# Changing a minibinder at the surface of a LytR/AlgR response regulator

The starting design was an 88-residue helical minibinder set against a LytR/AlgR family response regulator transcription factor from Bacteroidales, possibly a single domain of it.

Target: KEEREEENVPAETGVSSPEEEAILDRISVKDGSRIHLIHLEELLYIQASGDYVALFTTDGQYIKDQTMKYFESHLPVNLFIRIHRSCIVNSEQIMRVELFGKESYQVRLKTGVCLRASLTGYKLLKERLSL

Starting design: GEEEEEKRQERLTNKIIDEVLERLAKEFPDIPEFQLEDIIAEMIEEMGIPGDPDYFEEEVEEVYDEVRYLLTEFPGFLEYFKYYILNN

Backbone model:
Amino acid sequence: KEEREEENVPAETGVSSPEEEAILDRISVKDGSRIHLIHLEELLYIQASGDYVALFTTDGQYIKDQTMKYFESHLPVNLFIRIHRSCIVNSEQIMRVELFGKESYQVRLKTGVCLRASLTGYKLLKERLSL
Amino acid sequence: GEEEEEKRQERLTNKIIDEVLERLAKEFPDIPEFQLEDIIAEMIEEMGIPGDPDYFEEEVEEVYDEVRYLLTEFPGFLEYFKYYILNN
């Protein structure tokens, strides 16, 4: 069901250039017959799960039929870092970045949750957090 | 639309990674799966693998063959890969 005519700007809305016009300040999720709005300060991390993503917030977990690439492109890059193909983390929720064993890195959140970072994800963490 | 196509491509790319990882982990049990996964994901990007459902098996074989080749023919590839990624 697409009545996307009222917009009538070039067809790039929600399509081609994801950075500027599409930066989200909140995320809508279906909650039964309701739509719940997640504000970014509530969002702790996003984790891929099969064909959907799980949004872990201060108030609980929500599911959305969307990709990690979508959120990577539509969330503020200064605040949200894709640390793994399956994980985006809110950088303000990071307590520390630690070496796990000899070969891998993980992010420990203020909540105590530990999230693994890929090697590329760790590179992004270094760049964004000035480590 | 284009959004649905991007969803299919990301999900298929993840399946390619999983399939290649399963095979390489059996063949190279001494390499931590995290390292294998990192290498596979990077090679998919470098090779420009589109995640086309019509060519899933071919894309799996291409990625598998390339990573296996690097692991078997270049002693020290793991250290080089780590250094290259971390230092750009």

Binder helix 1 ran past target D51 and the stretch from D65 to K69, reaching target R85. Helix 2 met R85 too, along with target H84, E103, S104, R116 and S118, while helix 4 gathered around target L119. All structures and binding effects here were predicted by computation, and none was measured.

Every change was made in the binder. Each variant was compared with the reference, the best design so far, which was initially the starting design.

## R11K and I85S

In helix 1, R11 hydrogen-bonded to the backbone of target D51 and formed a salt bridge with D65. In helix 4, I85 lay against target L119 and T120. Engineered into the reference, R11K and I85S were predicted to loosen binding greatly. No reliable bound arrangement emerged. Lysine offers fewer hydrogen bonds than arginine and serine little nonpolar surface, so either could have been responsible.

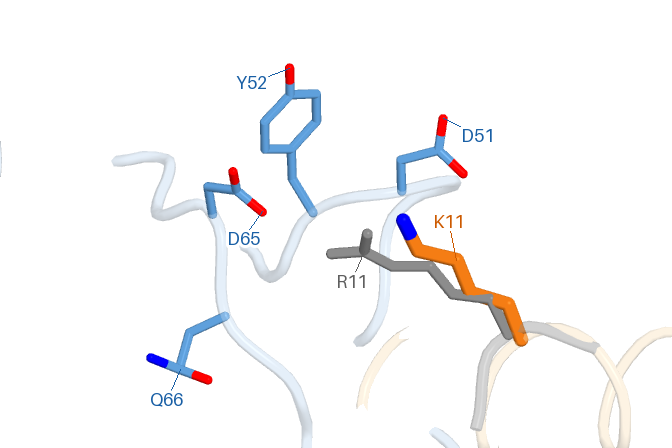
R11K near target D51 and D65, with the old side chain gray, the new one orange and target residues blue. The close-ups each come from a single predicted structure, whose polar contacts are dashed; a bond that most other predictions lack is treated as absent in the text.

## E10D and I17A

In helix 1, E10 rested on target T67 and hydrogen-bonded to the backbone of M68 and K69, while I17 leaned on target R85. Predicted affinity following E10D and I17A fell sharply. D10 touched target T67 and K69 without those hydrogen bonds, and A17 only grazed R85. Binder K15 gained a salt bridge to target D51, but E3, K7 and N14 lost polar contacts. The shorter side chains probably unsettled the helix.

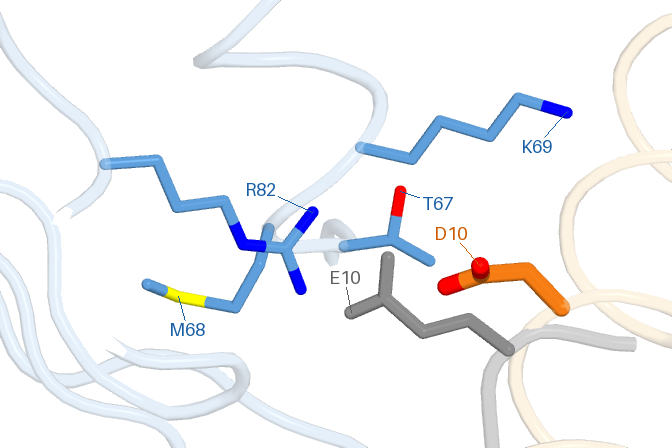
E10D beside target T67, M68 and K69.

## E2F and I85L

E2, at the start of helix 1, had no lasting target contact, whereas I85 touched target L119 and T120. Modeled together, E2F and I85L appeared to impair binding. F2 found no partner, and L85 kept target L119 but lost T120. Leucine's different branching may have fitted less well, though F2 could also have contributed.

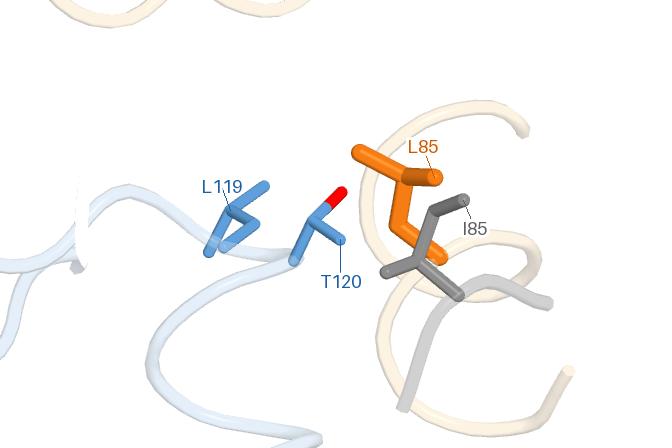
I85L beside target L119 and T120.

## N14P and I17Y

Both helix 1 residues met target R85, N14 through a hydrogen bond and I17 through packing. Introducing N14P and I17Y weakened predicted binding severely, leaving the binder's placement uncertain. Proline probably disrupted the helix, and tyrosine may have crowded the arginine.

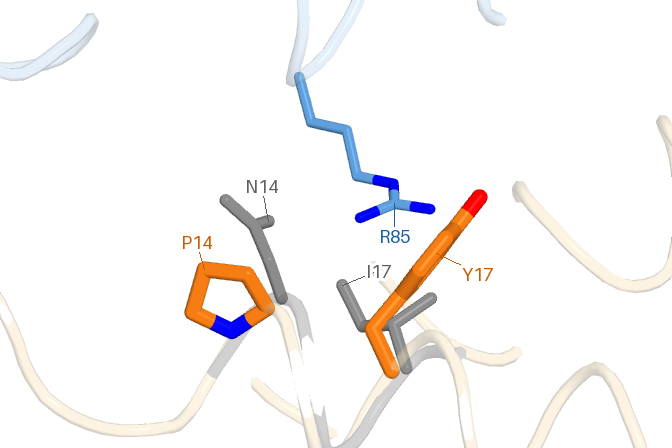
N14P and I17Y near target R85, laid onto the reference pose.

## E37Q and E42K

In helix 2, E37 hydrogen-bonded to target H84 and paired with R85, while E42 brushed target T120. Computed affinity after E37Q and E42K dropped steeply, and no dependable complex formed in the model. Glutamine cannot make a salt bridge, and both changes removed negative charge near a basic patch, a plausible cause.

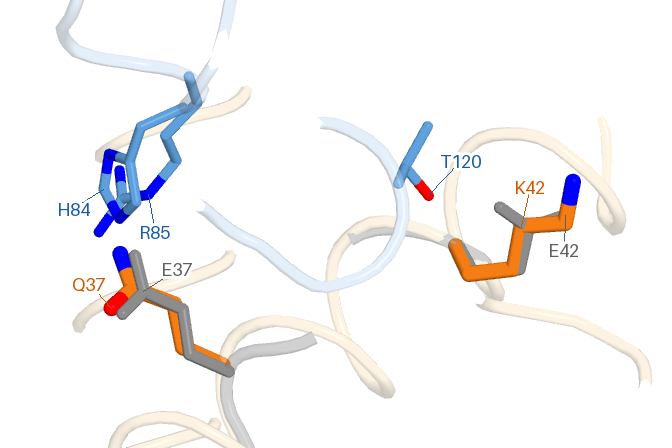
E37Q and E42K near target H84, R85 and T120, laid onto the reference pose.

## E10Q and F34Y

E10 bonded to the backbone of target M68 and K69, and F34 in helix 2 lay across target S104 and R116. The model of E10Q with F34Y suggested weaker binding. Q10 hydrogen-bonded to target T67 instead of that backbone, and Y34 retained only R116. A neutral amide may hold backbone NH groups less well than a carboxylate, but the two effects were not separated.

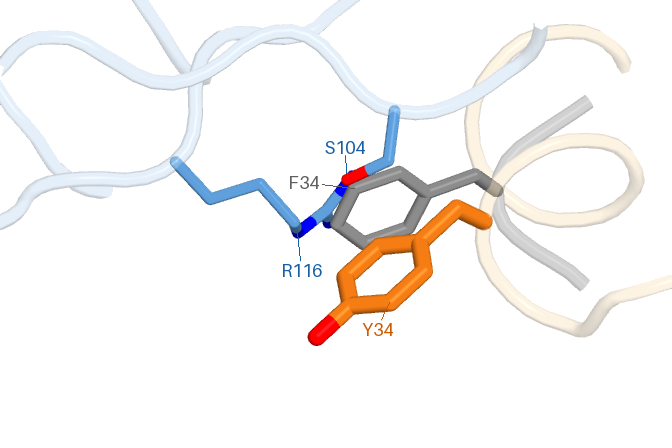
F34Y beside target S104 and R116.

## E2K, K7A, L86I and N88L

E2 had no steady partner, while K7 in helix 1 bonded to target D65 and lay along Q66 and T67. L86 in helix 4 touched target L119 and Y122, and terminal N88 skimmed target K123. Together, E2K, K7A, L86I and N88L were expected to loosen binding considerably. A7 kept only target T67, I86 only L119, and K2 and L88 had no stable contacts. Binder E10 gained a salt bridge to target R82 but lost T67 and M68. Weakened anchors at both ends probably outweighed that gain.

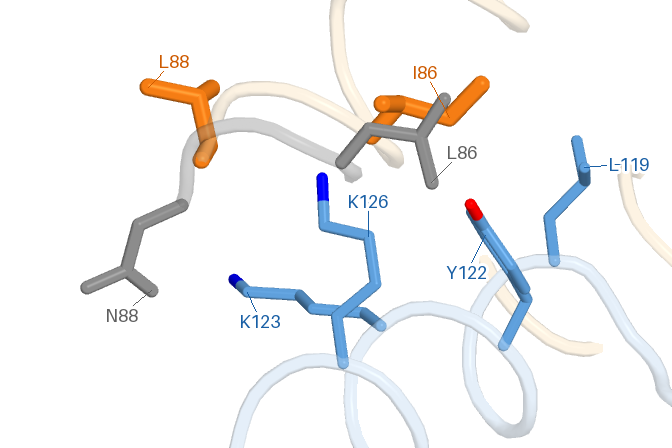
L86I and N88L near target L119, Y122 and K123.

## E2L, E6D, E10R and F34V

E2 made no regular contact, E6 grazed target T67, E10 held the target backbone nearby, and F34 covered target S104 and R116. With E2L, E6D, E10R and F34V, predicted affinity decreased greatly, and the binder could not be placed reliably. Arginine cannot accept backbone hydrogen bonds as glutamate does, and valine lacks the ring's broad face; either may have mattered.

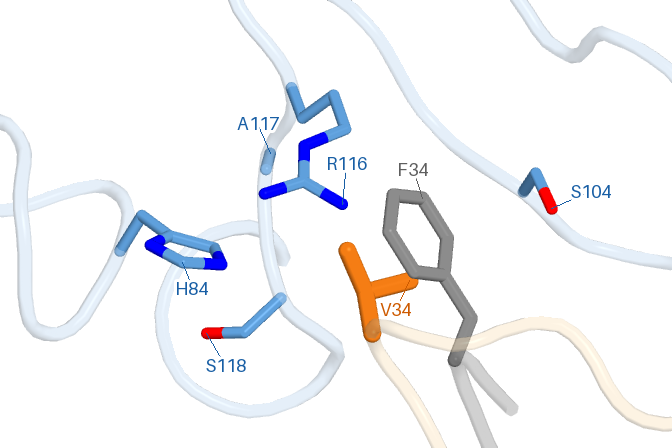
F34V near target S104 and R116.

## N14G, E37K, D38E and E42Q

N14 and E37 engaged target R85, and E42 lightly touched target T120. D38 in helix 2 sat against target S118 and hydrogen-bonded to the L119 backbone. When modeled, N14G, E37K, D38E and E42Q appeared to impair binding badly, yielding no credible complex. Lysine facing the target's arginine was a likely problem, as was helix-destabilizing glycine.

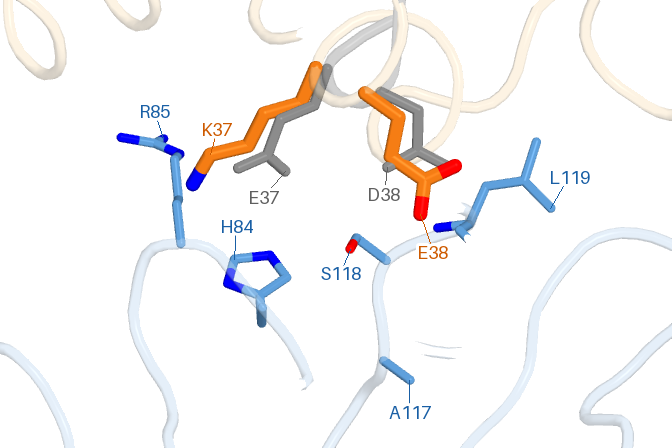
D38E and E37K near target H84, R85, S118 and L119, laid onto the reference pose.

## E10K and D38E

Both acids bonded to target backbone, E10 at M68 and K69 and D38 at L119. Built into the reference, E10K and D38E reduced predicted binding drastically, with no well-defined docking. Such bonds need an acceptor at the proper distance: lysine supplies none, and glutamate may have overreached.

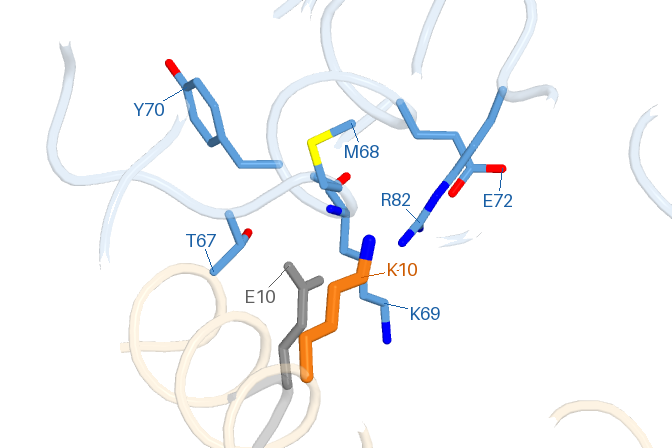
E10K near target T67, M68, K69 and R82, laid onto the reference pose.

## E2K, E3I, I85L and L86Q

E2 lacked a partner, but E3 hydrogen-bonded to target Q66. I85 and L86 shared target L119, also touching T120 and Y122 respectively. Expected affinity following E2K, E3I, I85L and L86Q was far lower, and the bound geometry was unresolved. A nonpolar residue at a hydrogen-bonding site and a polar one in a hydrophobic cluster both seemed poor matches.

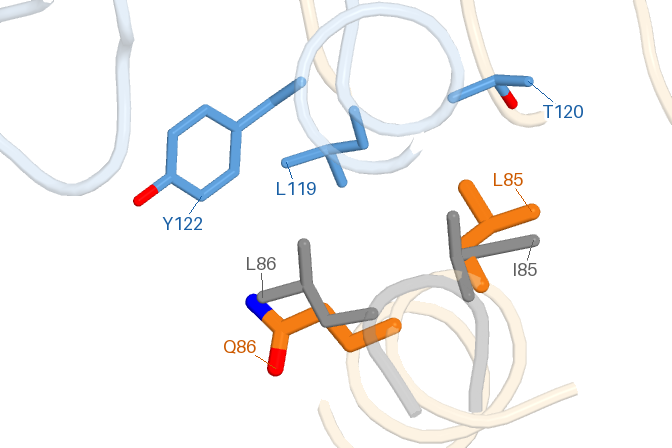
I85L and L86Q near target L119, T120 and Y122.

## E10G and D18L

E10 gripped the backbone of target M68 and K69, and D18 in helix 1 formed a salt bridge with target R85. Modeling E10G with D18L indicated much poorer binding and gave no trustworthy placement. Losing both carboxylates presumably released the helix at two points.

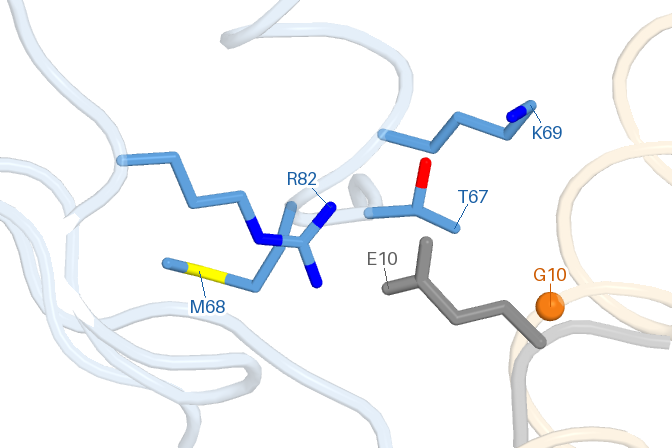
E10G near target T67, M68 and K69.

## D18E and D38L

D18 paired with target R85, while D38 contacted target S118 and the L119 backbone. Placed in the reference, D18E and D38L were predicted to weaken binding substantially. No convincing complex resulted. Leucine's side chain cannot hydrogen-bond, which may explain this, although the longer acid at 18 could also have fitted poorly.

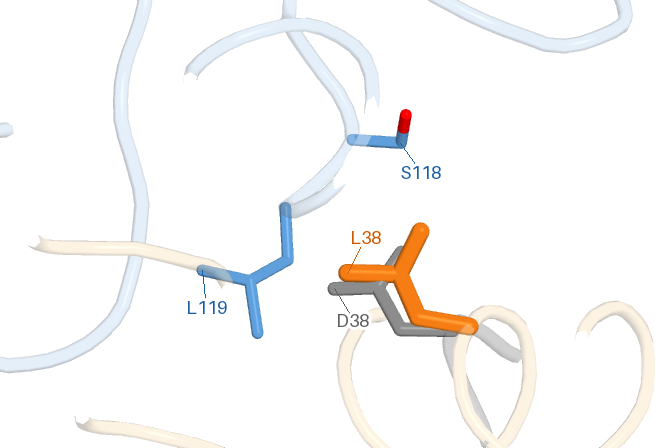
D38L near target S118 and L119, laid onto the reference pose.

## E3Q, E37Q, K82E and N88F

E3 bonded to target Q66, E37 to H84 and R85, and N88 brushed target K123. K82 in helix 4 paired with target E103 and touched L119. Computed affinity after E3Q, E37Q, K82E and N88F declined heavily, without a settled binding position. Neutralizing E37 and setting an acid opposite target E103 were both plausible causes.

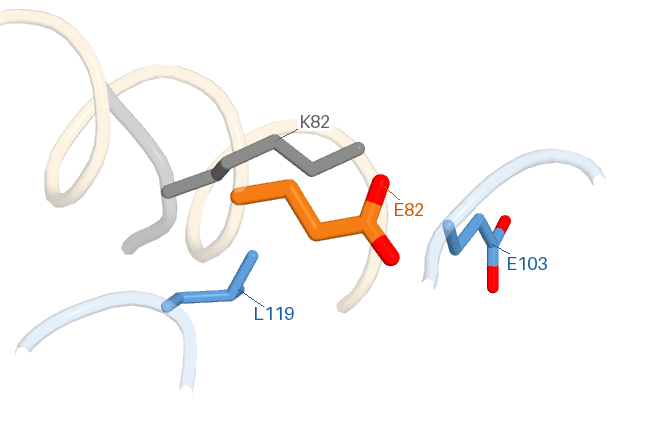
K82E near target E103 and L119.

## E2N, E3W, I17P and N88A

E2 had no consistent contact, E3 bonded to target Q66, I17 rested on target R85, and N88 grazed target K123. In the model, E2N, E3W, I17P and N88A appeared to damage binding severely, and the docking was doubtful. Proline within helix 1 was again a likely contributor.

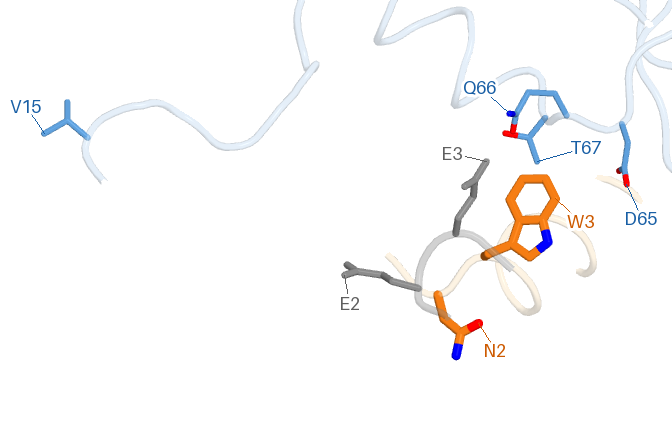
E3W and E2N near target D65, Q66 and T67.

## P32S and Q35E

P32, in the loop before helix 2, had no steady target contact. Q35 hydrogen-bonded to target E103 and lay against it. Engineered into the reference, P32S and Q35E tightened predicted binding, and this variant became the reference.

S32 and E35 both touched target E103, though the hydrogen bond was gone. Binder F34 gained a backbone hydrogen bond to target R116, D38 a salt bridge to R116, and N14 a backbone hydrogen bond to target R85. An acid beside E103 does not readily explain a gain; perhaps freeing the loop from proline let helix 2 settle against the arginines.

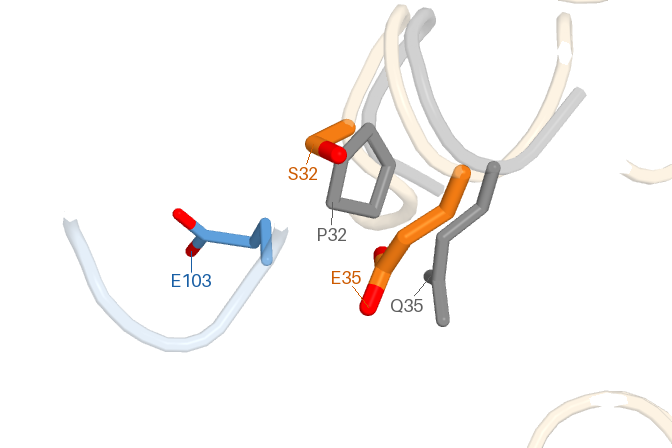
Q35E and P32S beside target E103.

## F34Y, A41T, P50K and D54E

F34 lay on target S104 and R116, with its backbone bonded to R116. A41 in helix 2 and the loop residues P50 and D54 had no lasting target contacts. Predicted affinity following F34Y, A41T, P50K and D54E increased over the new reference, and all four were carried forward.

Y34 kept both packing partners but not the backbone bond, T41 grazed target R85, and K50 and E54 made no steady contact. These contacts did not explain the gain. Since F34Y had lost ground alongside E10Q, tyrosine seemed compatible here without being demonstrably beneficial.

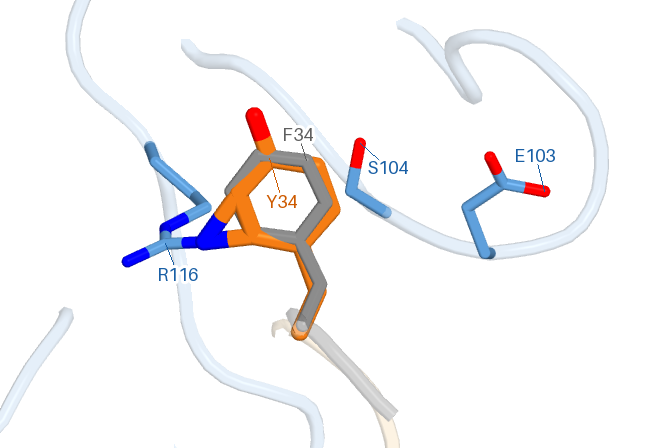
F34Y beside target E103, S104 and R116.

## R11I, E37K, E42D and F81L

R11 held target D51 and D65, and E37 now paired with target R116 as well as R85. E42 skimmed target T120, and F81 in helix 4 touched target L119. Modeled together, R11I, E37K, E42D and F81L appeared to impair binding greatly, leaving no reliable arrangement. Charge complementarity probably suffered on both the acidic and basic patches.

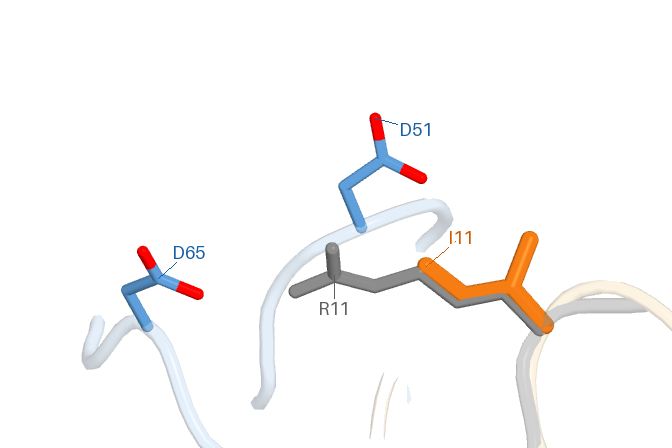
R11I near target D51 and D65, laid onto the reference pose.

## D18T, K82R, I85V and L86F

D18 paired with target R85. Binder K82, I85 and L86 surrounded target L119, with L86 also reaching Y122. Added to the reference, D18T, K82R, I85V and L86F were predicted to loosen binding markedly, and the binder's position became uncertain. The missing acid or the reshaped hydrophobic cluster could each have accounted for this.

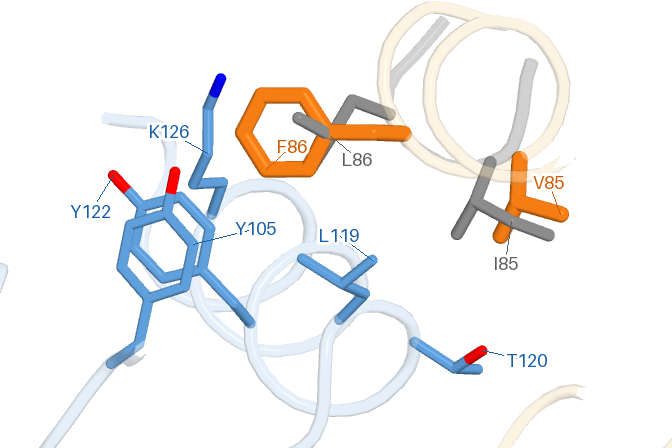
L86F and I85V near target L119, T120 and Y122.

## The final design

The best design overall carried P32S, F34Y, Q35E, A41T, P50K and D54E. Its predicted binding was far better than the start's, and its interface was modeled with confidence.

Final design: GEEEEEKRQERLTNKIIDEVLERLAKEFPDISEYELEDIITEMIEEMGIKGDPEYFEEEVEEVYDEVRYLLTEFPGFLEYFKYYILNN

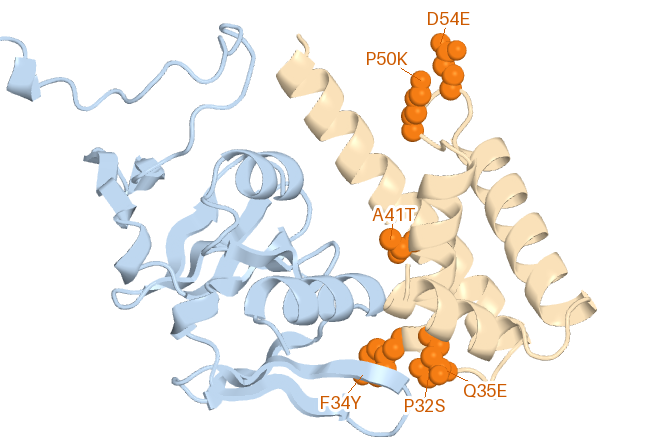
The whole final complex, with the target pale blue, the binder pale orange and side chains that differ from the start as orange spheres.

## What the predictions favored for this target

Because changes always came in groups, these preferences were inferences. Along binder helix 1, the predictions favored K7 and R11 facing target D65 and D51, E3 reaching target Q66, and a glutamate at 10 for the backbone of target M68 and K69. Every variant replacing E10 fared worse.

Target R85 was best served by binder acids D18 and E37, with N14 hydrogen-bonding and I17 packing alongside. Binder D38 suited the backbone of target L119, and an aromatic ring at 34 suited target S104 and R116. Target L119 favored nonpolar cover from binder F81, I85 and L86 and the stem of K82, with L86 extending to target Y122.

The predictions argued against prolines or glycines in helix 1, removing or reversing the anchoring charges, and resizing the side chains that met target backbone or L119. The gains came with S32 and E35 near target E103, then with Y34, T41, K50 and E54, all while those anchors stayed in place.